Scientist: The target is a DUF1963 domain-containing protein: MTTLMIDAGPSAPDSVVTRRGGVPRAPAGTEWPCCASCEGPMQFLAQVVLNNNLDAGASEGKRGVLALFACQNDPGSCSDWEPTSGGNRALLFPLDGLEPLPCPEGAEGALLMLGEVRAVDLEQEAEDDYDLAREAWAARSERPESSVLGQLGGAPAWFQGDETPSCPSCAGTMPFVVQLEEGPDHSTAMNFGGAGCAYVFACEPCDRALLLWQC

The starting nanobody, numbered sequentially, is: EVQLVESGGGVVQPGGSLRLSCAASGFTVRNSPMHWVRQAPGKGPEWVSSILGRRGRTLYADSVKGRFTISRDNSKNTLYLQMNSLRPEDTALYYCARTEKAYVIGDTVYMVGLYSSQGTLVTVSS

Structure prediction before any mutation:
């Protein structure tokens, strides 16, 4: 069983729903993440709503929202593909108390490279293999495979090797949460090396989330 | 144990074609970044082409775009380089290589954990 994330068309830019792009939501007082290398603000990629209705790495996992950021300020220099180098940030928040996250002082929205905002629908496929599930969905729906924006839960479909991280706080193997595709349109495309995927892991006891990508 | 065994080198006239093969064992080519690198006489190594990971994205150096094609046959665990419209400056020792990781940023392929073959000689001359 694979839970596919399907492009569902335009979305409101600031709602607390699973979406790509728009205005990130965060608890009051949260600072916009900045790259450890260039110190500039990171680009917001997506937010993913997690709840008990879905097996996002655990059947009784913490309900919350993942906010995902990656540095696109100086490609090649800012190591945004590494989970712990400071070139990307995955933040896990509780569902309640989320406000629009203000842009950093002096920053412009265009510098944050926010694309078109796309809603995401979740659909189940019986196939356990993510790539086969994408093919089966596309055939059944008569829509292109590129409409599949990722998967929620299950197992990562690694492009290269298994890079499941250990939690920096407790050293435990981190549960997989979500895999994201780059997306079909230039205005909504994420940059994971051209046709790559991001993989997000979370350690709920430690309130840690990590993102890495492969291509 | 990882092994790469290449073949298909030889002497060819300008404008000709050659197909290089690289049989892999000890790992699966489908799941590994694979590369062709060449070294011309008296020069340093030059990256030629890569095929990345599970979905097989291909990349080429500007000097070979449109003339060379990297491919693989996952059922034979074999990497290929089809070289067409060969020029004298393509004369080099050609290596197939595997990396533990590869990343693409802009036009640059970053390689980690490179392991390469002994090479096969391609000579393009009249």
């Amino acid at each position: 069983m694979t839970t596919l994330m399907i492009d569902a068309g335009p979305s409101a830019p600031d709602s607390v729903v699973t979406r790509r792009g728009g205005v990130p939501r965060a608890p009051a007082g949260t600072e916009w993440p900045c790259c450890a290398s260039c110190e500039g603000p990171m680009q917001f990629l997506a937010q993913v709503v997690l709840n008990n209705n879905l097996d996002a790495g655990a059947s009784e996992g913490k309900r919350g929202v993942l906010a995902l950021f990656a540095c696109q300020n100086d490609p090649g220099s800012c190591s945004d593909w590494e989970p712990t180098s400071g070139g990307n940030r995955a933040l896990l928040f509780p569902l309640d108390g989320l406000e629009p996250l203000p842009c950093p002082e002096g920053a412009e929205g265009a510098l944050l490279m926010l694309g078109e905002v796309r809603a995401v629908d979740l659909e189940q496929e019986a196939e356990d293999d993510y790539d086969l599930a994408r093919e089966a969905w596309a055939a059944r729906s008569e829509r292109p495979e590129s409409s599949v924006l990722g998967q929620l839960g299950g197992a990562p479909a690694w492009f290269q090797g298994d890079e499941t991280p250990s939690c920096p706080s407790c050293a435990g193997t981190m549960p997989f949460v979500v895999q994201l595709e780059e997306g079909p349109d230039h205005s909504t495309a994420m940059n994971f090396g051209g046709a790559g995927c991001a993989y997000v892991f979370a350690c709920e006891p430690c309130d840690r989330a990590l993102l890495l990508w492969q291509c | 144990e990882v092994q790469l065994v290449e073949s298909g080198g030889g002497v060819v006239q300008p404008g000709g074609s050659l197909r290089l093969s690289c049989a892999a064992s000890g790992f699966t080519v489908r799941n590994s970044p694979m590369h062709w690198v060449r070294q011309a006489p008296g020069k340093g190594p030059e990256w030629v082409s890569s095929i990345l990971g599970r979905r097989g994205r291909t990349l080429y150096a500007d000097s070979v775009k449109g003339r060379f094609t990297i491919s693989r046959d996952n059922s034979k665990n074999t990497l290929y380089l089809q070289m067409n419209s060969l020029r004298p400056e393509d004369t080099a020792l050609y290596y197939c290589a595997r990396t533990e990781k590869a990343y693409v940023i802009g036009d640059t392929v970053y390689m980690v954990g490179l392991y390469s073959s002994q090479g096969t000689l391609v000579t393009v001359s009249s």

Where do they meet?

Colleague: The target offers acidic Asp129, Asp131, Glu163 and Glu181, a loop carrying Phe159 and Gln160, and nonpolar surface around Pro75, Trp81, Trp213 and Cys215. All structures and outcomes here are computed, not measured, and real binding may differ.

Scientist: What does R54L+R55Y do?

Colleague: Both binder arginines lie against target Phe159 and form salt bridges, Arg54 with Asp129 and Asp131, Arg55 with Asp131 and Glu181. Predicted binding is reduced. No reliable pose emerges, plausibly because neutral side chains cannot pair with those acids.

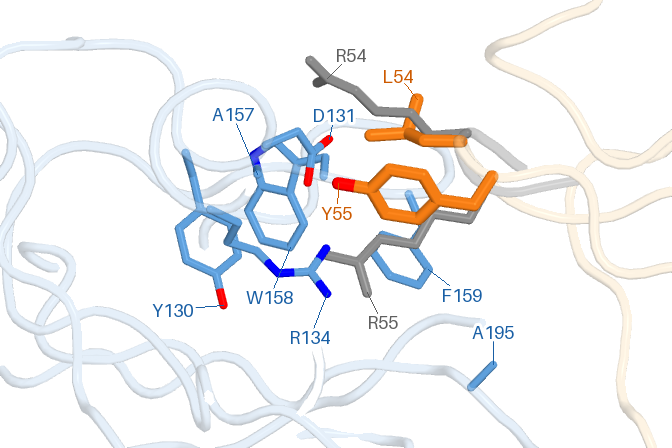
R54L+R55Y is overlaid on the earlier pose near target Asp131 and Phe159, with old side chains gray, new ones orange and target residues blue. Each close-up shows one of several predicted models, with close polar atoms joined by dashes; the description keeps to bonds found in a majority of the models.

Scientist: And P33S+R57Y?

Colleague: Pro33 rests on target Gln160, while Arg57 hydrogen-bonds to the backbone of Gly193 and Gly194. Predicted binding is essentially unchanged, so the start remains the baseline. In a shifted pose, Ser33 grazes target Cys215 and Tyr57 meets Ala195, perhaps offsetting lost contacts.

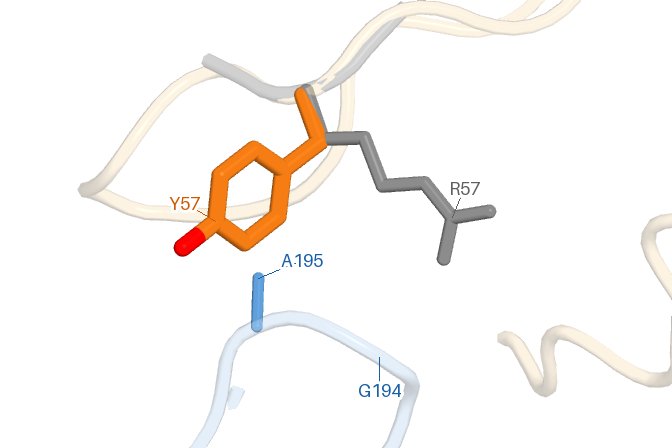
R57Y appears in the new pose beside target Gly194 and Ala195.

Scientist: What about K101H+I105L?

Colleague: Lys101 pairs with target Glu163, and Ile105 touches Pro75, Gly76, Trp81 and Trp213. The pair is computed to be about neutral and is not kept. The binder shifts and Leu105 retains only Pro75, but His101 reaches both tryptophans, which may compensate.

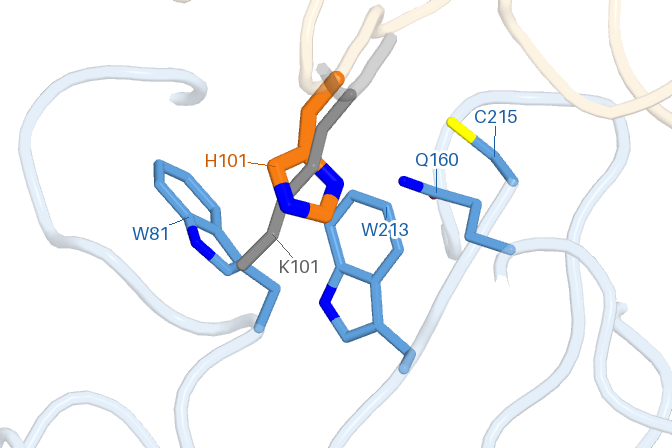
K101H is shown in the new pose with target Trp81 and Trp213.

Scientist: How does R57L+Y103I fare?

Colleague: Arg57 bonds to the target's glycine backbone, and Tyr103 lies against Trp81 and Trp213. Predicted binding is greatly improved, making this the baseline. Leu57 contacts target Ala195, and Ile103 keeps both tryptophans. Aliphatic side chains may fit these nonpolar surfaces better, though neither mutation can be credited alone.

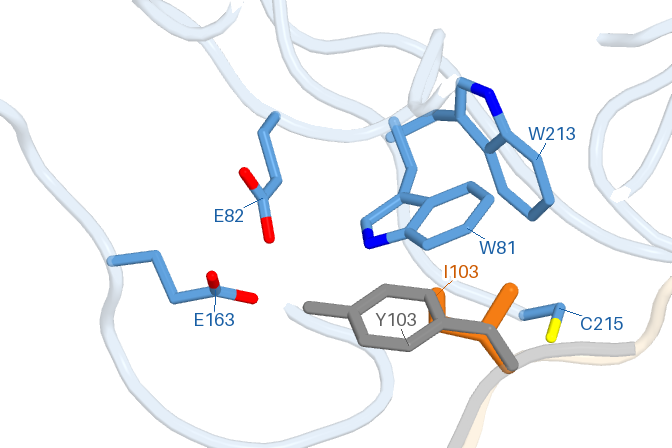
Y103I is shown with target Trp81 and Trp213.

Scientist: From there, G53T+R55P?

Colleague: Gly53 skims target Phe159, Gln160 and Cys215, while Arg55 bridges Asp131 and Glu181. This variant is computed to be unfavorable. Thr53 packs more closely, but Pro55 has no lasting contact and the pose moves. Lost charge pairing probably outweighs the added packing.

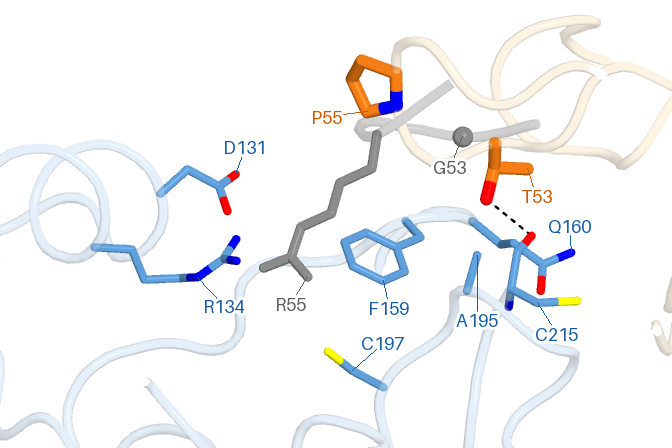
G53T+R55P is shown near target Asp131, Phe159 and Cys215.

Scientist: What happens with P33Q+I103V?

Colleague: Pro33 meets target Gln160, and Ile103 spans Trp81 and Trp213. Predicted binding is sharply reduced. Gln33 touches target Cys215, which binder Leu52 loses, and Val103 keeps only Trp213. Valine may be too short to cover both rings.

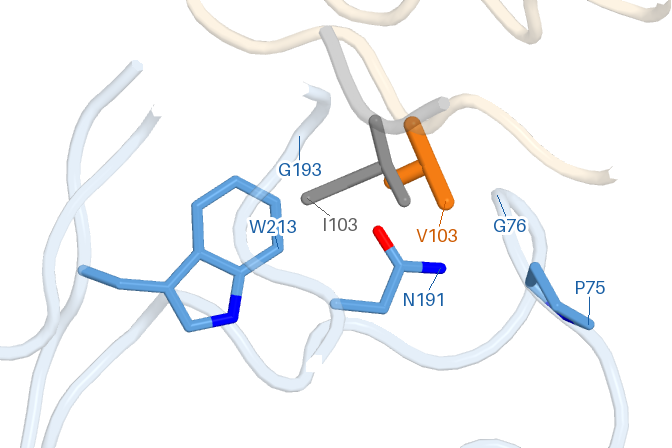
I103V appears in the new pose near target Pro75 and Trp213.

Scientist: And A102V+Y110W?

Colleague: Ala102 hydrogen-bonds through its backbone to target Gln160, and Tyr110 brushes Gly76. The result is computed to be strongly unfavorable. Val102 keeps the bond, Trp110 finds no stable partner, and binder Leu52 leaves target Cys215. Added bulk may disturb the fit.

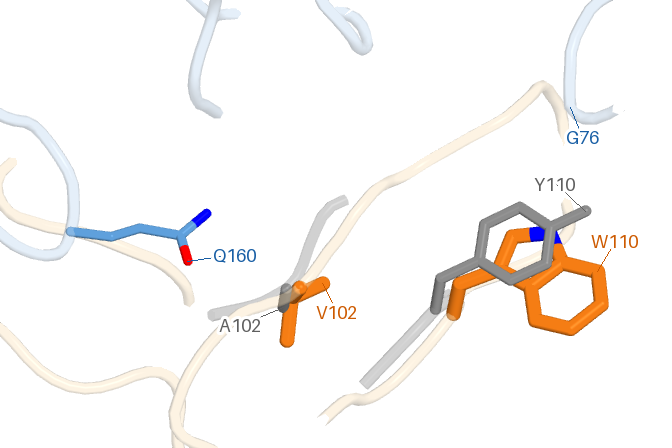
A102V+Y110W is shown with target Gly76 and Gln160.

Scientist: What about A102L+V104A?

Colleague: Ala102 has that backbone bond, and Val104 sits against target Gly193 and Cys215. Predicted binding is much reduced. The bond survives, but Ala104 scarcely reaches the target. Lost packing, a larger residue at 102, or both could be responsible.

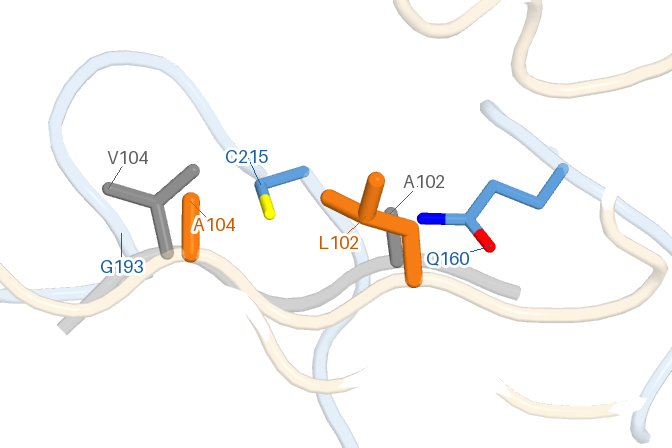
A102L+V104A is shown with target Gln160, Gly193 and Cys215.

Scientist: How about R55Y+L57T?

Colleague: Arg55 pairs with target Asp131 and Glu181, and Leu57 touches Ala195. These mutations are computed to be highly unfavorable. There is no dependable pose, which is consistent with Arg55's salt bridges helping to position the binder.

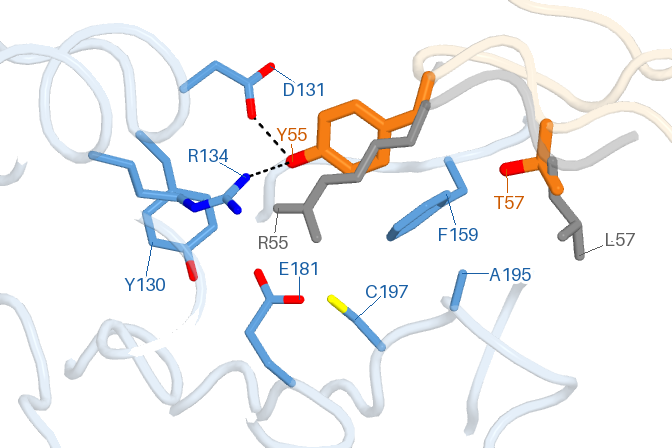
R55Y+L57T is shown near target Asp131, Glu181 and Ala195.

Scientist: And R55L+I105L?

Colleague: Arg55 holds those same acids, while Ile105 covers target Pro75, Gly76 and the tryptophans. Again, predicted binding is greatly reduced, and the placement is uncertain. I105L appeared earlier in a neutral pair, so suspicion falls mainly on losing the arginine.

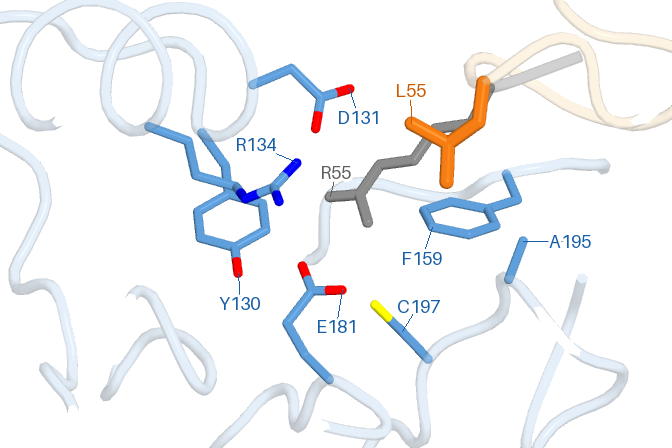
R55L is overlaid on the earlier pose near target Asp131, Phe159 and Glu181.

Scientist: What does P33Q+G53F do?

Colleague: Pro33 leans on target Gln160, and Gly53 lightly touches Phe159, Gln160 and Cys215. The variant is computed to be very unfavorable. Phe53 meets Phe159 and Gln33 bonds to Cys215's backbone, but the binder shifts, costing Arg54 its Asp129 salt bridge and its backbone bond to Phe159. There may be too little room for larger residues.

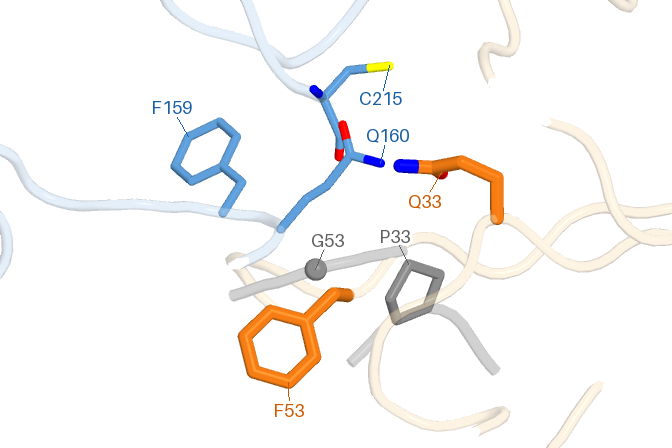
P33Q+G53F is shown with target Phe159, Gln160 and Cys215.

Scientist: And L52V+K101V?

Colleague: Leu52 contacts target Cys215, and Lys101 pairs with Glu163. Predicted binding is reduced. Val52 keeps Cys215 and Val101 reaches the tryptophans, but the salt bridge disappears. The altered pose also brings binder Glu100 near target Glu82, possibly adding repulsion.

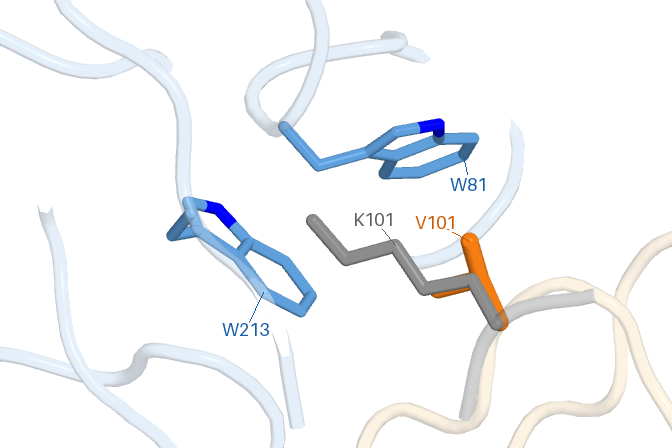
K101V appears in the new pose beside target Trp81 and Trp213.

Scientist: What about N31Y+I103E?

Colleague: Asn31 grazes target Phe159 and Gln160, and Ile103 lies on the tryptophans. Here predicted binding is heavily reduced. Tyr31 stays peripheral, while Glu103 bonds to target Gly76's backbone but loses Trp81 and approaches Asp80. A carboxylate probably suits this nonpolar, acid-edged patch poorly.

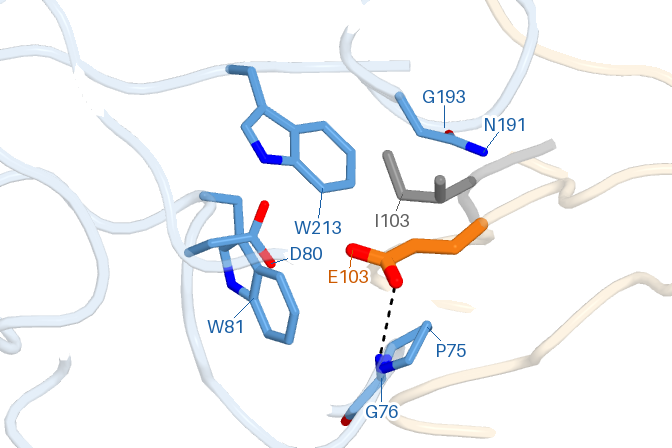
I103E appears in the new pose near target Gly76, Asp80 and Trp213.

Scientist: How does N31D+T58I fare?

Colleague: Asn31 only brushes target Phe159 and Gln160, and Thr58 has no persistent contact. The pair is computed to be favorable and becomes the baseline. Asp31 also skims target Gly161, Ile58 stays off the interface, and binder Ile105 loses Trp81. These contacts do not explain the gain.

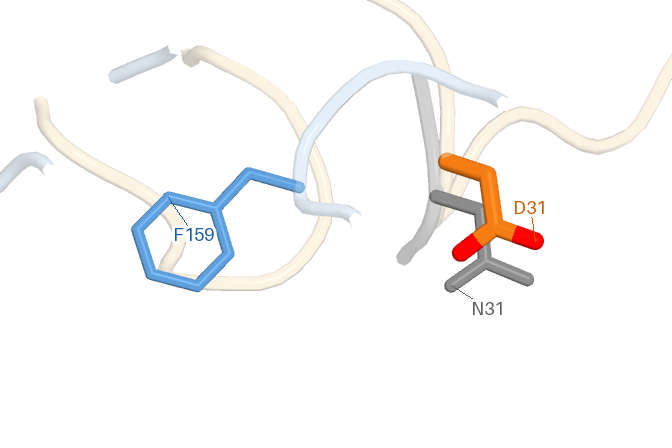
N31D is shown beside target Phe159.

Scientist: And P33Y+L52I?

Colleague: Pro33 rests on target Gln160, and Leu52 on Cys215. Predicted binding is reduced by a wide margin. No trustworthy pose results, so crowding by the ring or the branched isoleucine is only a guess.

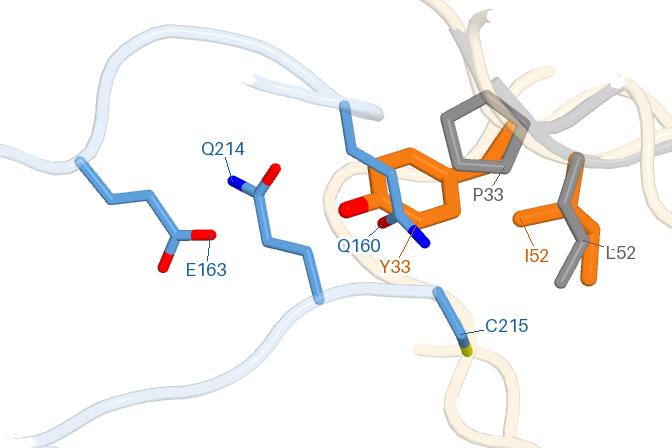
P33Y+L52I is overlaid on the earlier pose near target Gln160 and Cys215.

Scientist: Which design is best overall?

Colleague: The one carrying N31D+R57L+T58I+Y103I. Its predicted binding is greatly improved over the start, with moderate confidence in the modelled interface. Its sequence is: EVQLVESGGGVVQPGGSLRLSCAASGFTVRDSPMHWVRQAPGKGPEWVSSILGRRGLILYADSVKGRFTISRDNSKNTLYLQMNSLRPEDTALYYCARTEKAIVIGDTVYMVGLYSSQGTLVTVSS

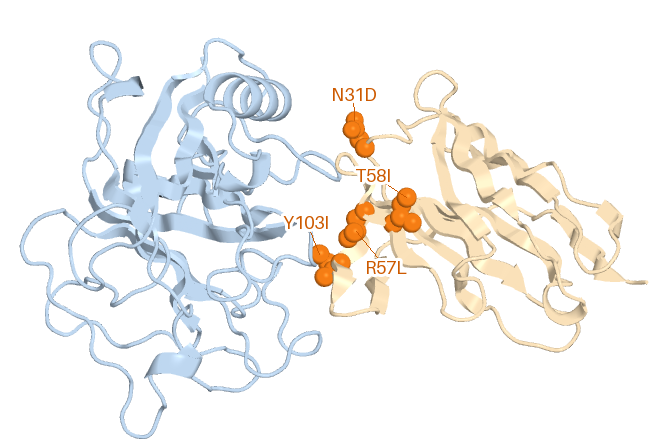
The whole final complex shows the target pale blue, the binder pale orange and the mutated side chains as orange spheres.

Scientist: So what does this target want from a binder?

Colleague: The predictions favor arginines at binder positions 54 and 55, facing the target's acidic cluster and Phe159, and lysine at 101 facing Glu163. They favor aliphatic packing elsewhere: Ile103 on target Trp81 and Trp213, Ile105 on Pro75 and Trp213, and Leu52 and Val104 on Cys215. Leu57, Asp31 and Ile58 belong to favorable pairs, though their own roles are unclear.

They also favor keeping binder Pro33, Gly53 and Ala102 compact. They disfavor removing Arg55's charge, shortening 103 or 104, and placing an acid at 103. Because every variant changes two residues, each single-position preference remains an inference.